# A minibinder against 7,8-dihydroneopterin aldolase

The binder covered a patch of bacterial 7,8-dihydroneopterin aldolase where a short helix, bearing two glutamates and an exposed leucine, lies beside a proline-rich loop with a glutamate of its own. The surface thus offered hydrophobic side chains, negative charges and open backbone close together.

Target sequence: MDKILLNNMCFYGYHGVLPEETKLGQKFFIDMEIFLDLEAAGRTDDIAKSISYAEVFEIVKEVTQGEPYQLIEALAHGIAKRVLSTYNSIDSVLVRVKKPEAPVPGSYDYFGVEIVRRQNG

Starting binder, 65 residues: SPERDELALFWLRREAAEYGYDGMTPEELKAELGRIPPEADPRLHLIAELLKEAEERRARRAAQQ

Computed backbone of the complex, before any changes:
Amino acid sequence: MDKILLNNMCFYGYHGVLPEETKLGQKFFIDMEIFLDLEAAGRTDDIAKSISYAEVFEIVKEVTQGEPYQLIEALAHGIAKRVLSTYNSIDSVLVRVKKPEAPVPGSYDYFGVEIVRRQNG
Amino acid sequence: SPERDELALFWLRREAAEYGYDGMTPEELKAELGRIPPEADPRLHLIAELLKEAEERRARRAAQQ
């Protein structure tokens, strides 16, 4: 199935289980893949038959910068549900939340979650 | 919890290190904060406050053992 890509969107948020995280905040990076049929949009060059990634970016920003969640799973779910509820034409979305500054000692690029949500779920 | 206090201290010290204050004692950080108005760097002042609070929690727990 065709997809629209929104990769490595950076937003400052207050998500986390530690009180210090919810007070101080940190950067979160969001990847999204939007699965929908893009054939009609591509065949006709008609913007009305696709989805504006600029509008989706603003939705992801609003959710990520909004109410803090304890779990990045919940953040990812909230993003997915908001995008799915806004655009009936979407079949499914993949959301990856990356937390490079997780409160875990060690050396790594990031920890994160990746979820898939379908329209109707 | 003692585990959460240790994670909080680790996380806050790493945040302070990103500002270039790694290896700094609480006293050294307090002196540096005296040279920086809170409105000029509110995040750094918050890091220092949270570090002090977390270190005090750990110290109180150790004194009860």
């Amino acid at each position: 199935m065709d997809k629209i890509l929104l990769n490595n969107m950076c937003f400052y948020g207050y998500h986390g289980v530690l009180p210090e995280e919810t007070k101080l905040g940190q950067k979160f990076f969001i990847d999204m893949e939007i699965f929908l049929d893009l054939e009609a949009a591509g065949r006709t060059d008609d913007i009305a038959k696709s989805i504006s990634y600029a509008e989706v970016f603003e939705i992801v920003k609003e959710v990520t910068q909004g109410e803090p969640y304890q779990l990045i799973e919940a953040l990812a779910h909230g993003i997915a549900k908001r995008v799915l509820s806004t655009y009936n034409s979407i079949d499914s979305v993949l959301v990856r939340v990356k937390k490079p500054e997780a409160p875990v000692p060690g050396s790594y690029d990031y920890f994160g979650v990746e979820i898939v949500r379908r329209q109707n779920g | 919890s003692p585990e959460r206090d240790e994670l909080a201290l680790f996380w806050l010290r790493r945040e302070a290190a990103e500002y270039g204050y790694d290896g700094m004692t609480p006293e050294e950080l307090k002196a540096e904060l005296g040279r920086i108005p809170p409105e000029a760097d509110p995040r750094l002042h918050l890091i220092a406050e949270l570090l002090k609070e977390a270190e005090e929690r750990r110290a109180r727990r150790a004194a009860q053992q």

At the outset, the binder's first helix laid W11 among target E20, E21, L24, Q26 and P103, while its F10 and R14 met the loop from E101 to P105. Its third helix covered target Y12, E20, K23 and L24.

However plausible, these structures and binding effects were computed, not measured. Each variant was built on the parent sequence, meaning the best design so far, and only improvements were carried forward.

## 1. M24G

Set against the parent sequence, M24G was predicted to underperform it. Binder M24 sat in a loop with no steady target contact, yet the variant could not be placed confidently on the target. No lost contact explains this, though glycine may have loosened the loop that positions the helices.

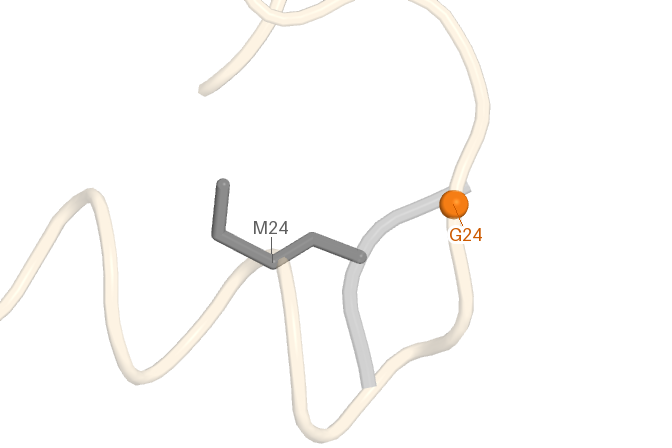
M24G overlaid on the parent's pose, with the old side chain gray and the new residue orange; target residues, otherwise blue, are too distant to appear. Here and below, any dashes link polar atoms that lie close in one sampled model; some don't hold up in repeat predictions, and the text doesn't count them.

## 2. E15R

As far as binding the target went, E15R was predicted to be beneficial. In the first helix, E15 had touched target L24 while holding its negative charge near target E101. Arginine kept the L24 contact, packed against E101 and formed a salt bridge with it, although binder R14 stopped packing there. Relief of the repulsion probably accounted for the gain, and this variant became the parent sequence.

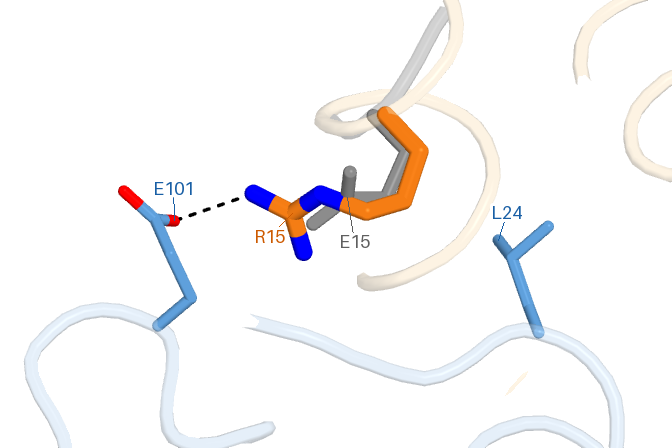
E15R beside target L24 and E101.

## 3. R4H

R4H was expected, relative to the parent sequence, to be neutral for binding. Near the start of the first helix, both arginine and histidine rested against target L18, suggesting that this contact did not need arginine's length or charge. R4 stayed.

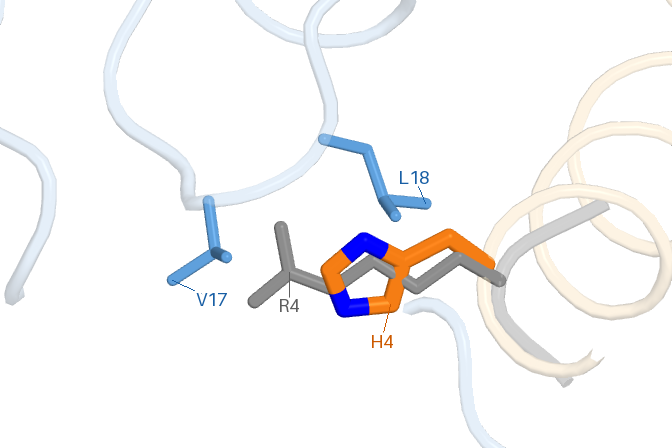
R4H with target V17 and L18.

## 4. P26A

The P26A variant outperformed the parent sequence in the predictions. Neither residue, in the binder's second helix, held a steady target contact, and the salt bridge from binder R15 to target E101 disappeared. The contacts therefore do not explain the gain; alanine may simply have suited the helix better. The substitution was kept.

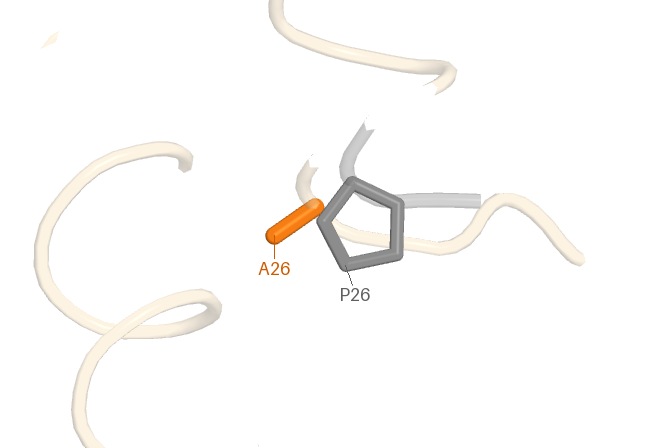
P26A, with no target residue near enough to be drawn.

## 5. A8N

For predicted binding, A8N was strongly detrimental. The small A8 of the first helix had lain against target E20, and with asparagine no reliable binding arrangement emerged. There was probably too little room for a larger, polar side chain.

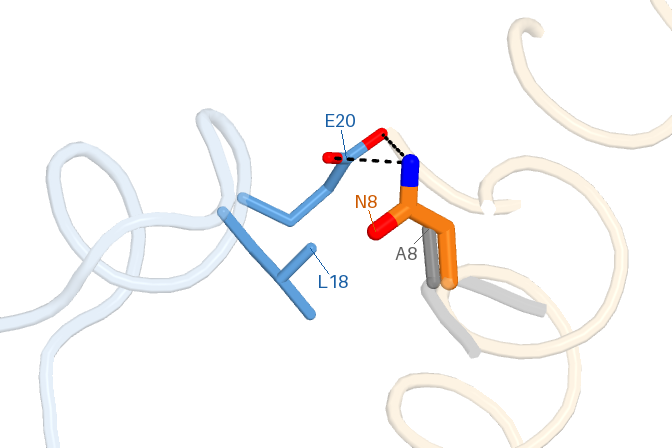
A8N near target L18 and E20.

## 6. E18H, E27D and G34A

Together, E18H, E27D and G34A were expected to improve binding over the parent sequence. In the first helix, E18 had been another negative charge near target E101, and histidine now packed against that residue. Binder R14 gained packing, a salt bridge and a backbone hydrogen bond with E101, while binder R43 lost its bond to the backbone of target L24.

Positions 27 and 34, in the second helix, had no steady target contact before or after. Charge relief at position 18 is an attractive explanation, but no variant isolated it. All three substitutions entered the parent sequence.

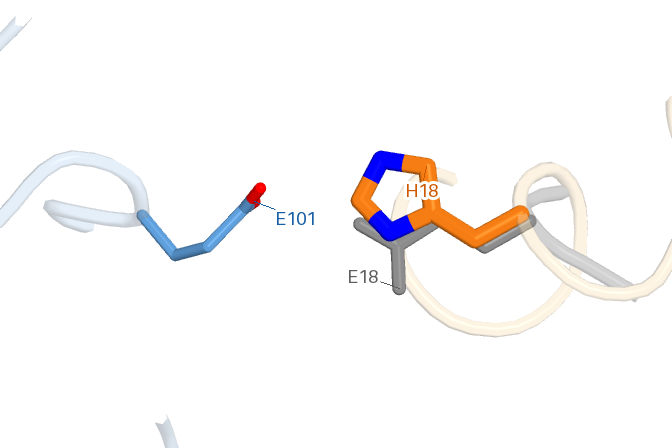
E18H beside target E101.

## 7. R14Y, I47L and L50M

The set R14Y, I47L and L50M was predicted to fall far short of the parent sequence. Tyrosine still touched target E101 but lacked arginine's salt bridge and its hydrogen bonds to the backbone of E101 and A102. In the third helix, L47 kept the contact with target L24, and M50 spread from target K23 onto E20 and L24.

Binder R15 picked up a salt bridge to E101, and binder R43 lost its hydrogen bond to target Y12. The lost polar bonds may have outweighed the added packing, though the three effects cannot be separated.

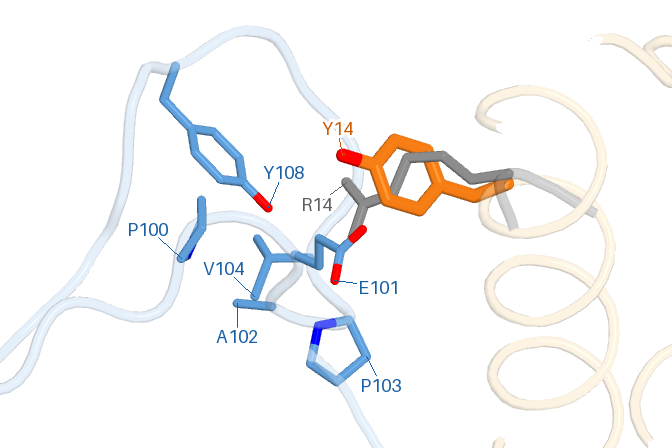
R14Y with target P100 to V104 and Y108.

## 8. R4I, W11Q and R15S

As for binding the target, R4I, W11Q and R15S were computed to be highly detrimental, and the variant had no dependable placement. In the parent, R4 touched target L18 and W11 spanned the target's helix and loop. Binder R15 by now lay against target L24 and Q26, hydrogen bonding to Y12 and the G25 backbone. Removing so much from the first helix at once probably left too little to seat it.

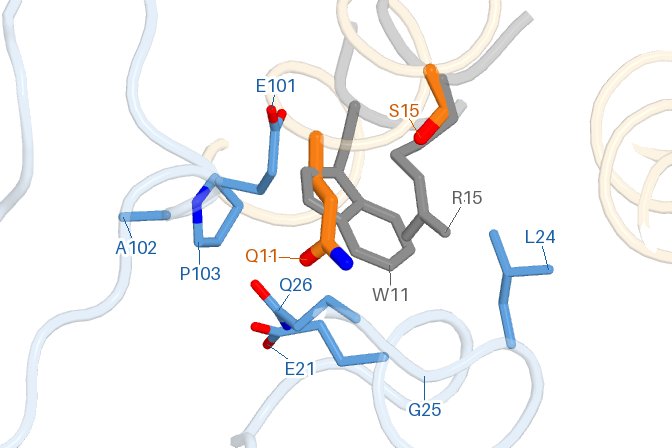
W11Q and R15S overlaid on the parent's pose, near target E21, L24, Q26, E101 and P103.

## 9. L12K, R14F and R15V

L12K, R14F and R15V were expected to leave binding far poorer than in the parent sequence. The original residues had contacted target E20, the E101 loop and the region around L24, respectively. The variant could not be positioned with confidence, so its contacts are unknown. Losing both arginines' hydrogen bonds is one plausible cause, but the lysine may also have contributed.

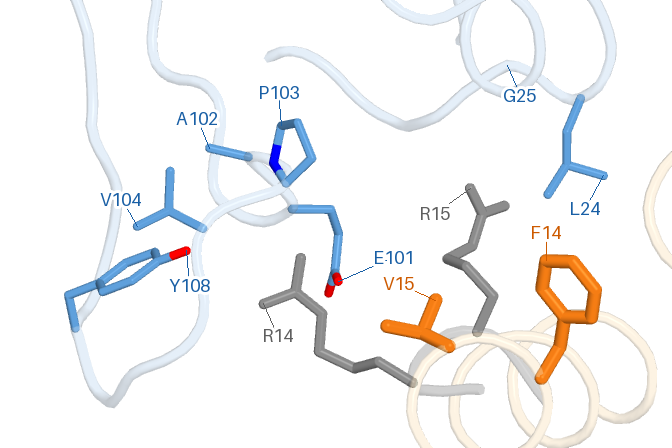
R14F and R15V overlaid on the parent's pose, with target L24, G25, E101 to V104 and Y108.

## 10. W11K, R14K and I47M

The variant with W11K, R14K and I47M was predicted to underperform the parent sequence by a wide margin. It gave no trustworthy bound structure. The substitutions removed the central aromatic ring, shortened the side chain bonded to the target loop and altered a contact with target L24. Lysine's positive charge was apparently not enough, even on this acidic surface.

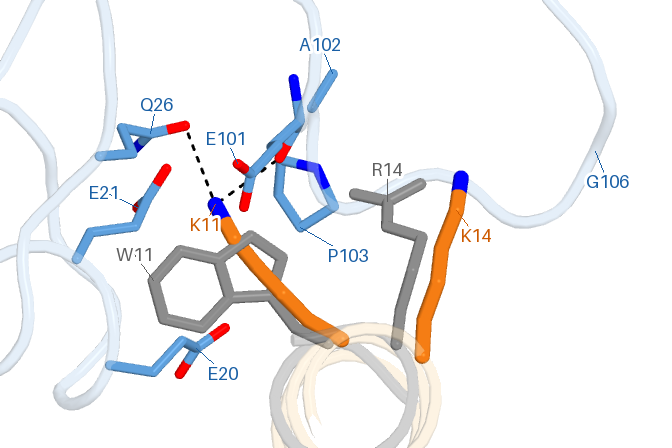
W11K and R14K among target E20, E21, Q26 and E101 to P103.

## 11. L12Y

In terms of modelled binding, L12Y was severely detrimental. Binder L12 had leaned on target E20, and tyrosine reached L24 as well. Around it, E20 exchanged its salt bridge with binder R57 for one with binder R4, which left target L18, while binder L7 met target P103. The rearrangement suggests that the bulky ring disturbed the fit despite touching more of the target.

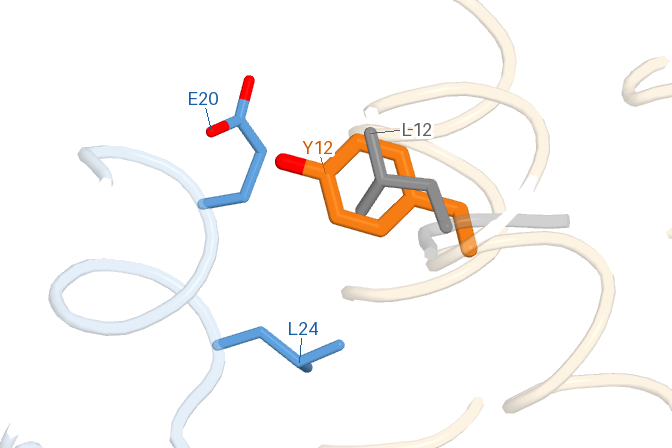
L12Y beside target E20 and L24.

## 12. R14L

Relative to the parent sequence, R14L was expected to weaken binding. Leucine held no steady target contact, giving up arginine's packing, salt bridge and backbone hydrogen bonds at target E101 and A102. Binder R15 formed a salt bridge with E101 instead, which evidently did not make up the loss. Here a lone substitution supported the value of R14.

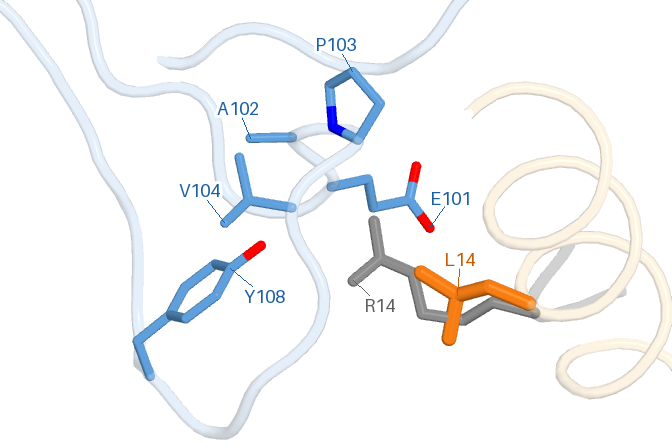
R14L facing target E101 to V104 and Y108.

## 13. L12I

L12I underperformed the parent sequence in the predictions. Isoleucine touched target E20 as leucine had, and binder R4 gained a hydrogen bond to the backbone of target V17. These contacts do not account for the decline. Branching close to the backbone may have suited the helix or its local packing less well.

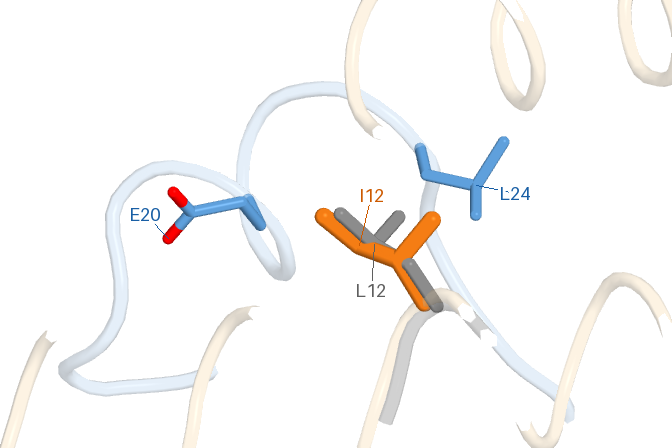
L12I with target E20 and L24.

## 14. R4Q, R14K and R15Y

As far as predicted binding went, R4Q, R14K and R15Y were very detrimental. Glutamine kept the contact with target L18. Lysine preserved the salt bridge to target E101 but not the packing or backbone hydrogen bonds. Tyrosine lay against target L24 and E101, without arginine's Q26 contact or its bonds to Y12 and G25. The arginines' hydrogen bonds may therefore have mattered beyond charge, though no single substitution can be blamed.

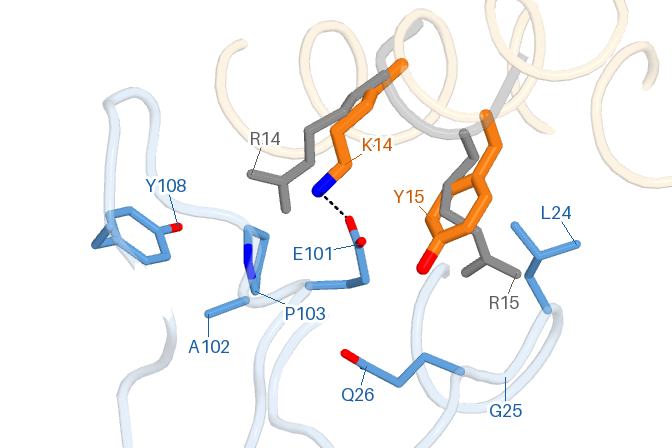
R15Y and R14K with target L24 to Q26, E101 to P103 and Y108.

## 15. F10I

F10I was expected to be detrimental to binding compared with the parent sequence. Phenylalanine had covered target V104 and P105, whereas isoleucine reached only P105. Binder R14 also shifted from the backbone of target E101 and A102 to G106 and Y108. The ring may have both covered the loop and kept the first helix aligned with it.

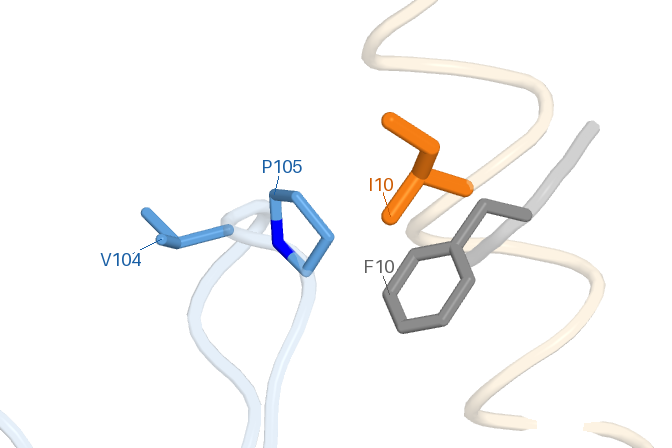
F10I beside target V104 and P105.

## 16. W11F

W11F was predicted to roughly match the parent sequence. Phenylalanine kept the packing against target E20, E21, L24, Q26 and P103 but lost the hydrogen bond to the E101 backbone. The salt bridge with E101 passed from binder R14 to R15. Aromatic packing thus seemed more important here than the indole's hydrogen bond. W11 stayed.

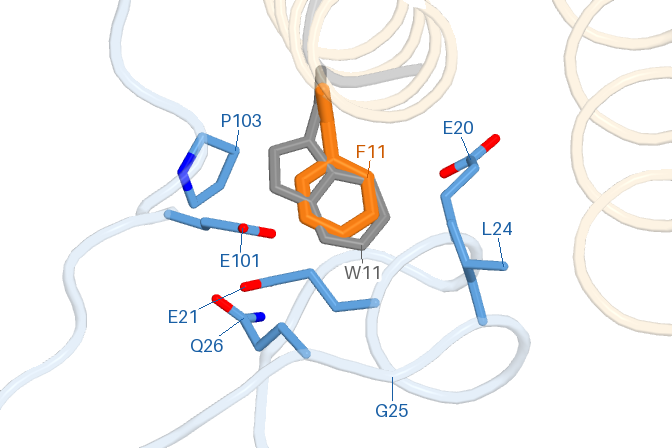
W11F among target E20, E21, L24, Q26, E101 and P103.

## What the target wants from a binder

The best design was variant 6, carrying E15R, E18H, P26A, E27D and G34A. It was predicted to bind far better than the starting design, with a confidently modelled interface.

Final sequence: SPERDELALFWLRRRAAHYGYDGMTADELKAELARIPPEADPRLHLIAELLKEAEERRARRAAQQ

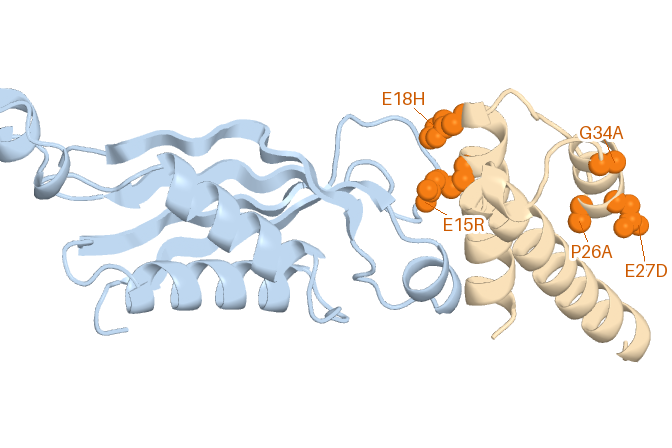
The final complex, with the target pale blue, the binder pale orange and side chains that differ from the start as orange spheres.

The predictions favored an interface carried by the binder's first helix: tryptophan or phenylalanine at 11 between the target's helix and loop, phenylalanine at 10 over target V104 and P105, and arginines at 14 and 15 able to hydrogen bond to target backbone. Beside target E20, they preferred a small alanine at 8 and leucine at 12, while position 4 tolerated histidine. The third helix added hydrophobic cover through L46, I47 and L50 and polar bonds through R43 and R57, though none was tested alone.

The predictions argued against acidic residues near target E101, at binder position 15 and possibly 18, and against bulkier residues at 8 or 12, replacing R14, or glycine at binder position 24. An added contact or salt bridge did not reliably improve predicted binding when the existing fit was disturbed.